Biochemist: An exposed strand offers backbone hydrogen bonds, but water competes for every one. How does a nanobody grip such a surface, flanked by helices, on a MaoC family dehydratase from Lichenihabitans?

The target sequence is MFFEDVVVGETVQFGSHLFTAEEIVAFASRYDPQSFHMDEEAARTGPFGRLAASGWHTAAIWMKLNVAARQAEEGSGPMQVGPSPGFKSLKWIVPVFAGDTLSFASCVTGKRVTSKPDWGLVFSHCTGHKADGTVAFSFEGCVLWRRRPAADLTVSDLRIPSGS

The starting nanobody is QVQLVESGGGLVQAGGSLRLSCGASGTTLSGNPSGWYRQASGKQRELVASILPGSLINYADSVKGRFTISRDNAKNTVYLQMNSLKPEDTAVYYCKAQIQEGSLYKSYWGQGTQVTVSS

Structural biologist: Every structure and binding effect here is a computational prediction, with no measurement behind it. Numbering is sequential along each chain, not by an antibody scheme. Initially, the binder's CDR3 runs along the target strand from Val12 to Ser16, while its Tyr37 and Lys96 engage target Glu10.

Biochemist: Should P53H/Q98Y be avoided?

Structural biologist: Yes, predicted binding drops sharply. In the starting design, CDR2's Pro53 rests on target Gln13, while CDR3's Gln98 touches Val12 and hydrogen-bonds to the Gln13 backbone. The mutant has no reliable pose, and neither mutation can be blamed alone.

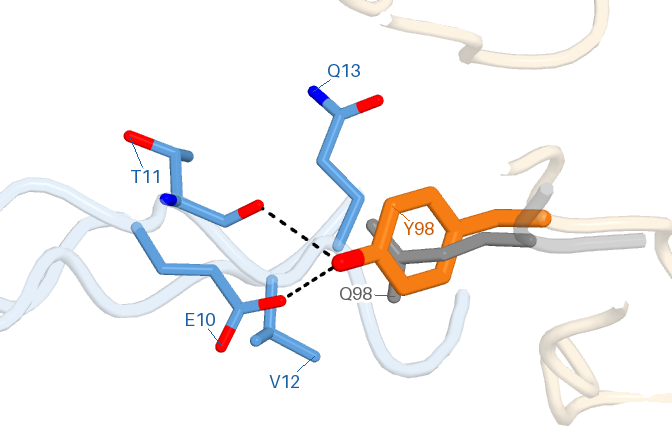
Q98Y beside target Glu10 to Gln13, with the old side chain gray, the new one orange and target residues blue. Throughout, dashed lines are the polar contacts of just the one model drawn; only those that persist from model to model count as bonds in the text.

Biochemist: Is the effect of Q98S/S103T on affinity positive, negative or null?

Structural biologist: Strongly negative in the prediction, with no dependable binding mode. Serine may be too short to reach the strand as Gln98 does. But CDR3's Ser103, which pairs backbone to backbone with target Ser16, changes too.

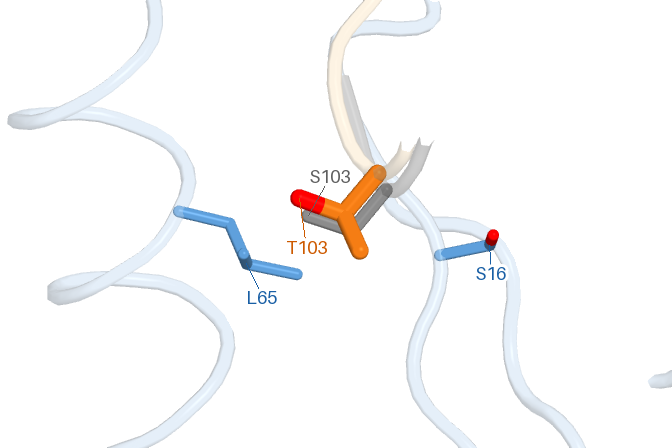
S103T near target Ser16 and Leu65.

Biochemist: Would P53F/S103T be a stronger or weaker candidate?

Structural biologist: Much weaker, the modelling suggests, and its placement is uncertain. Phenylalanine could crowd target Gln13 where proline fits, though the threonine's share is unresolved.

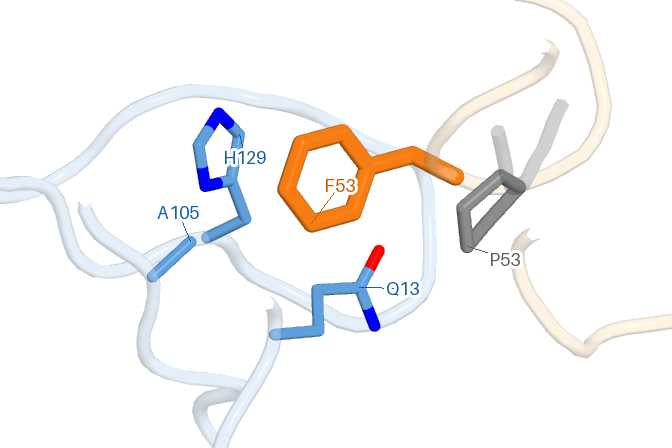
P53F near target Gln13, Ala105 and His129.

Biochemist: Should S103N alone be avoided?

Structural biologist: No, it boosts predicted binding and becomes the incumbent. Asn103 keeps the same backbone hydrogen bond to target Ser16, so the contacts don't explain the gain.

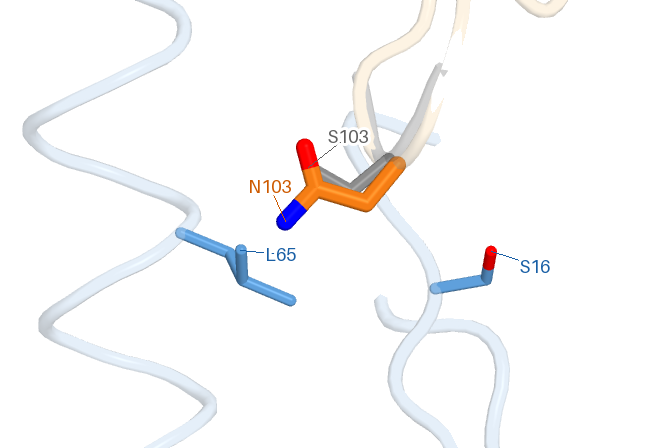
S103N near target Ser16 and Leu65.

Biochemist: From there, is Q98N/N103T positive, negative or null?

Structural biologist: Heavily negative for computed affinity, without a trustworthy pose. Asparagine retains the amide of Gln98 but is one methylene shorter, perhaps too short for the target's Gln13 backbone. Again, position 103 confounds the comparison.

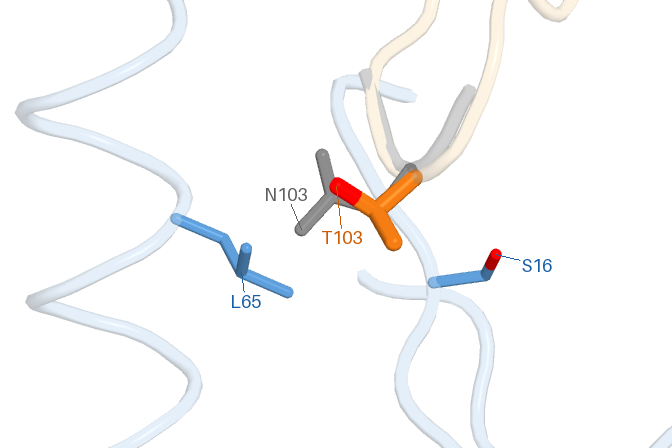
N103T near target Ser16 and Leu65.

Biochemist: Would P33Y/N103T/S107Y be stronger or weaker?

Structural biologist: Stronger, by prediction, making it the new incumbent. In CDR3, Ser107 offers a hydrogen bond to target Glu73; Tyr107 instead packs against Glu73 and Val12 and hydrogen-bonds to the Gln13 backbone. CDR1's Pro33 only brushes Gln13, and Tyr33 just grazes Glu10, Thr11 and Gln13. Thr103 keeps the Ser16 pairing, so threonine is tolerable here.

The pose also shifts: binder Gln98 leaves Val12 and gains a hydrogen bond to Gln13, while binder Leu104 loses Ala69. Tyr107 plausibly helps by bridging strand and helix, but no mutant isolates it.

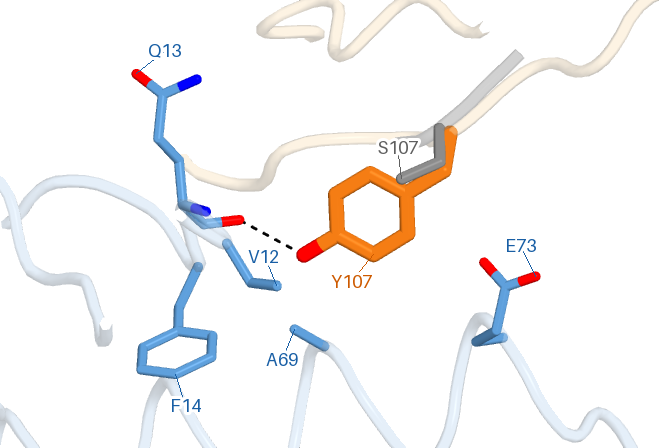
S107Y among target Val12, Gln13, Phe14, Ala69 and Glu73.

Biochemist: Should Q98I be avoided?

Structural biologist: Yes, expected binding falls steeply, and no credible pose emerges. The incumbent's Gln98 hydrogen-bonds to the backbone of target Thr11 and Gln13, with a further bond to Gln13. Isoleucine's hydrocarbon side chain cannot supply such bonds, which probably explains the loss.

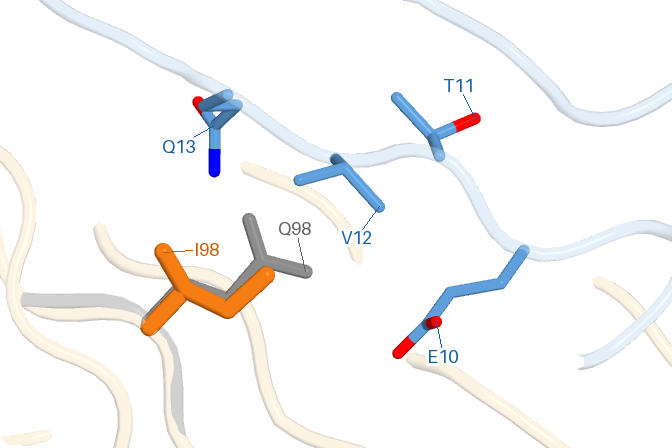
Q98I overlaid on the earlier pose, beside target Glu10 to Gln13.

Biochemist: What sign does the effect of L52V/K96P/T103D take?

Structural biologist: Negative, with a large predicted loss and no settled pose. In the incumbent, CDR2's Leu52 lies against target Thr11, CDR3's Lys96 forms a salt bridge with Glu10, and Thr103 pairs with Ser16. Proline removes the positive charge and may distort the base of CDR3, although valine or aspartate could contribute.

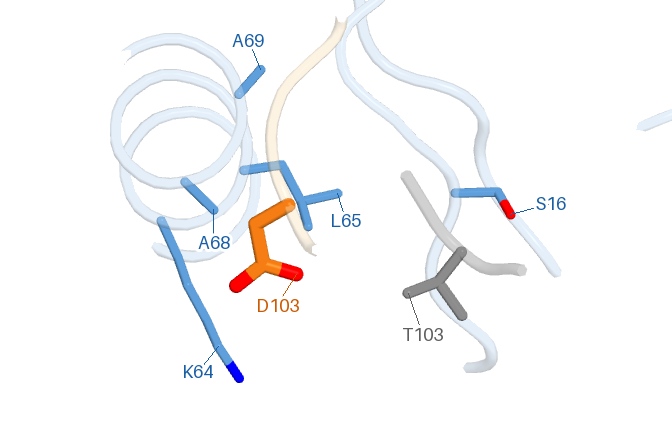
T103D overlaid on the earlier pose, near target Ser16, Lys64, Leu65, Ala68 and Ala69.

Biochemist: Would Y105F make a stronger or weaker candidate?

Structural biologist: Neither; it is modelled as about equivalent, so the incumbent stays. This CDR3 ring still lies across target Gln13, Phe14 and Gly15, and its backbone still bonds to that of Phe14. Only the hydrogen bond to Gln13 disappears, suggesting the hydroxyl is dispensable.

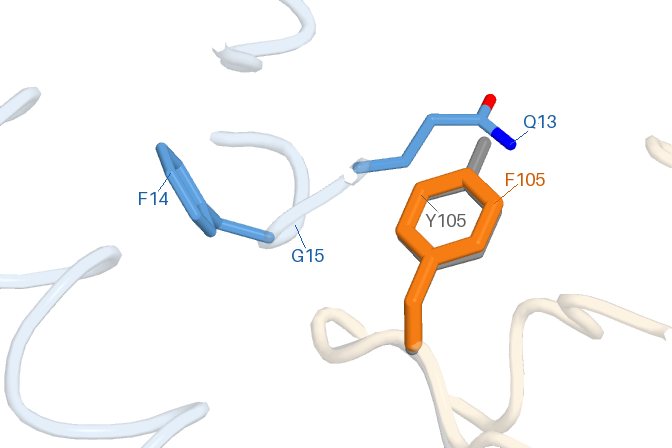
Y105F against target Gln13, Phe14 and Gly15.

Biochemist: Should Q98Y by itself be avoided?

Structural biologist: Yes, computed binding plunges, leaving no convincing pose. Tyrosine can hydrogen-bond, but its hydroxyl sits beyond a rigid ring, probably misplaced for the target's Thr11 and Gln13.

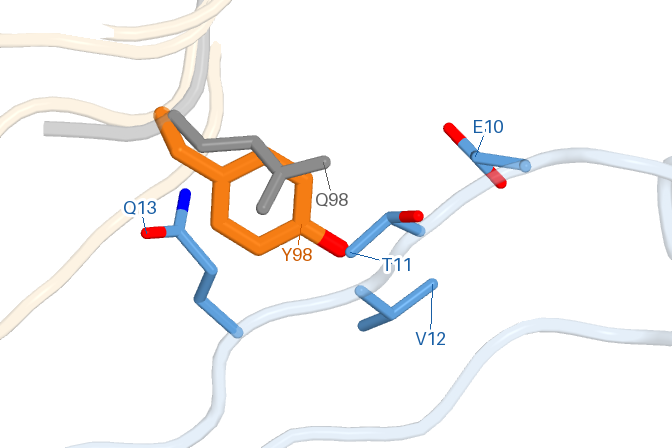
Q98Y overlaid on the earlier pose, beside target Glu10 to Gln13.

Biochemist: And is Q98F positive, negative or null?

Structural biologist: Deeply negative for predicted affinity, again with uncertain docking. Phenylalanine brings bulk without any polar group to replace glutamine's bonds to the target strand.

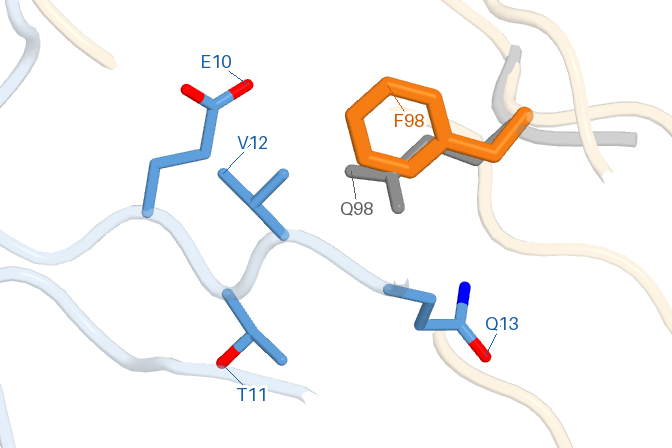
Q98F overlaid on the earlier pose, beside target Glu10 to Gln13.

Biochemist: Would S34M/L56K be stronger or weaker?

Structural biologist: Stronger, the predictions indicate, and it takes over as incumbent. Neither position 34 in CDR1 nor 56 in CDR2 touches the target consistently, before or after. An indirect effect on loop shape or charge is possible, but the contacts give no explanation.

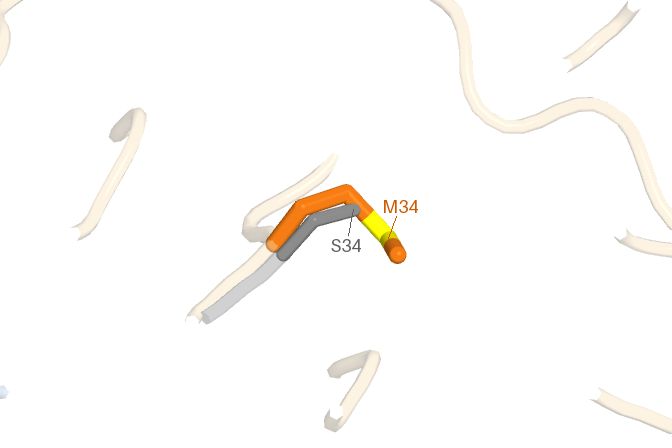
S34M, with no target residue close enough to draw.

Biochemist: Should Y105R/Y107W be avoided?

Structural biologist: Yes, modelled binding drops severely, and the pose becomes unreliable. Arginine replaces the ring covering target Gln13 to Gly15 with a flexible, charged chain. Tryptophan is bulkier than Tyr107 between Val12 and Glu73, and lacks its hydroxyl. Either could be responsible.

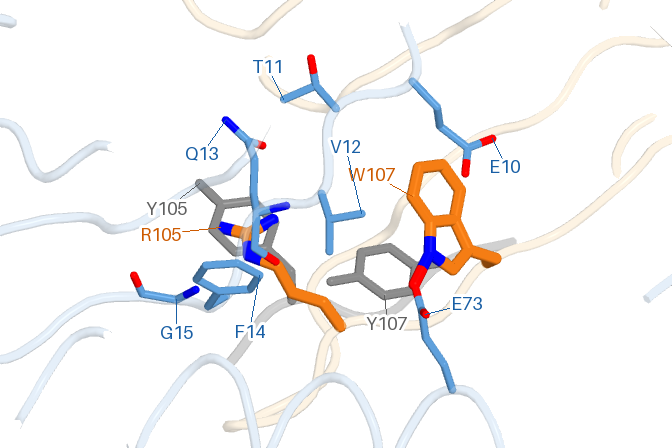
Y105R and Y107W near target Glu10 to Gly15 and Glu73.

Biochemist: Is N32S/P53F/K56E positive, negative or null?

Structural biologist: Negative, by a wide computed margin. Phe53 only skims target Gln13, where proline packs against it. CDR1's position 32 and CDR2's 56 still make no lasting contact. Every mutant replacing Pro53 fares badly, which hints that its compact ring matters, but each carries other mutations, here including a charge reversal.

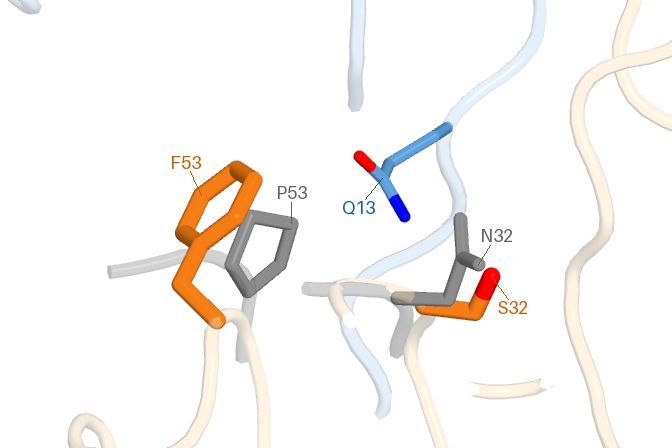
P53F and N32S, with target Gln13.

Biochemist: With Met34 and Lys56 in place, would Q98Y be stronger or weaker?

Structural biologist: Far weaker, as predicted, with no well-defined pose. Gln98 makes the same bonds to target Thr11 and Gln13 in this background, and tyrosine apparently still cannot substitute.

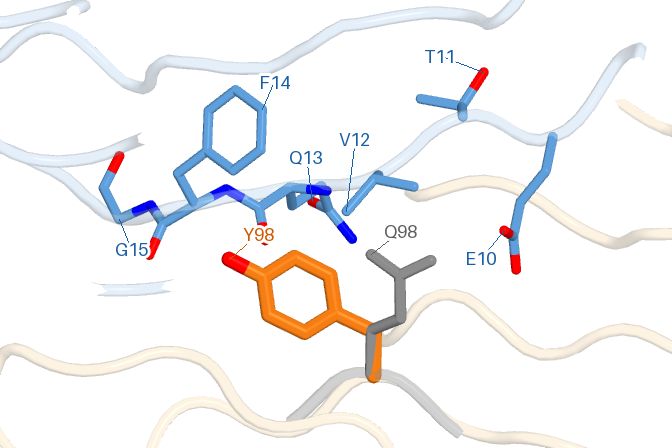
Q98Y overlaid on the earlier pose, beside target Glu10 to Gly15.

Biochemist: Should L104F/Y107G be avoided?

Structural biologist: Yes, expected binding falls substantially. In CDR3, Phe104 keeps leucine's contact with target Ala68 and adds Leu65, but Gly107 gives up tyrosine's contacts with Val12, Gln13 and Glu73. Binder Gln100 also loses its hydrogen bond to Ser16, and Tyr105 its bond to Gln13. The extra helix packing seems unable to compensate, though the mutations aren't separated.

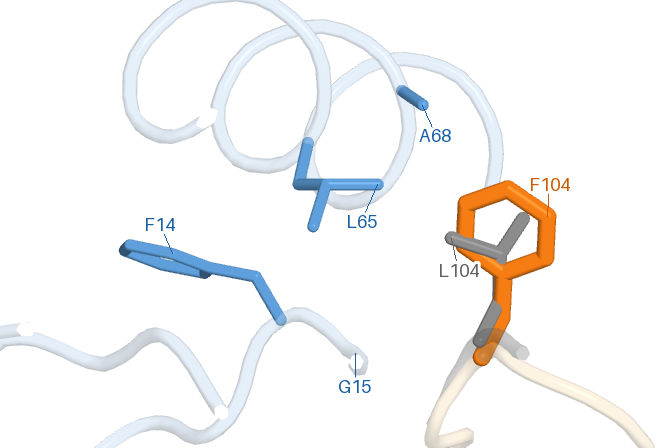
L104F near target Phe14, Gly15, Leu65 and Ala68.

Biochemist: Which design comes out best overall?

Structural biologist: The incumbent carrying P33Y/S34M/L56K/S103T/S107Y, which is predicted to bind far better than the start and has a confidently modelled interface.

Its sequence is QVQLVESGGGLVQAGGSLRLSCGASGTTLSGNYMGWYRQASGKQRELVASILPGSKINYADSVKGRFTISRDNAKNTVYLQMNSLKPEDTAVYYCKAQIQEGTLYKYYWGQGTQVTVSS

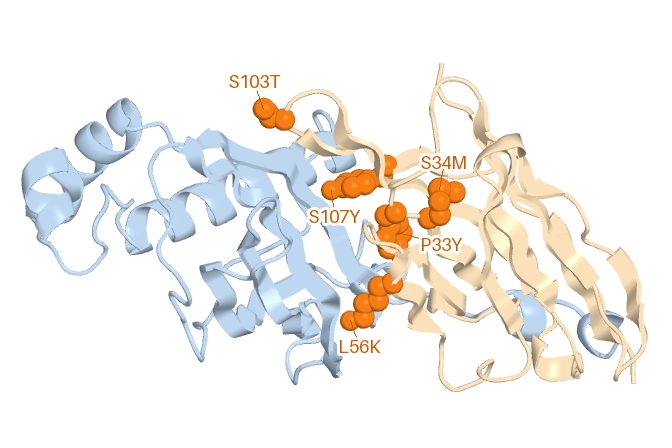
The whole final complex, with the target pale blue, the binder pale orange and side chains that differ from the start as orange spheres.

Biochemist: So what does this target want from a binder?

Structural biologist: The predictions favor a CDR3 that satisfies the strand's backbone and covers it with rings. Binder position 98 is the clearest case: glutamine seems to have the right reach and polarity for target Thr11 and Gln13. Position 105 suits tyrosine or phenylalanine over Gln13 to Gly15, and tyrosine at 107 links the strand to Glu73. Position 103 pairs with Ser16 through its backbone and accommodates serine, asparagine or threonine.

Around that core, the favored design keeps Gln100 bonded to target Ser16, Leu104 on Ala68 and compact Pro53 on Gln13. Lys96 and framework Tyr37 hold Glu10, while framework Gln44 meets Glu4 and Lys111.

The predictions argue most firmly against hydrophobic or aromatic residues at 98. On evidence from combined mutations only, they also disfavor shortening Gln98, enlarging Pro53, removing Lys96's charge, or replacing the rings with arginine at 105 or with glycine or tryptophan at 107.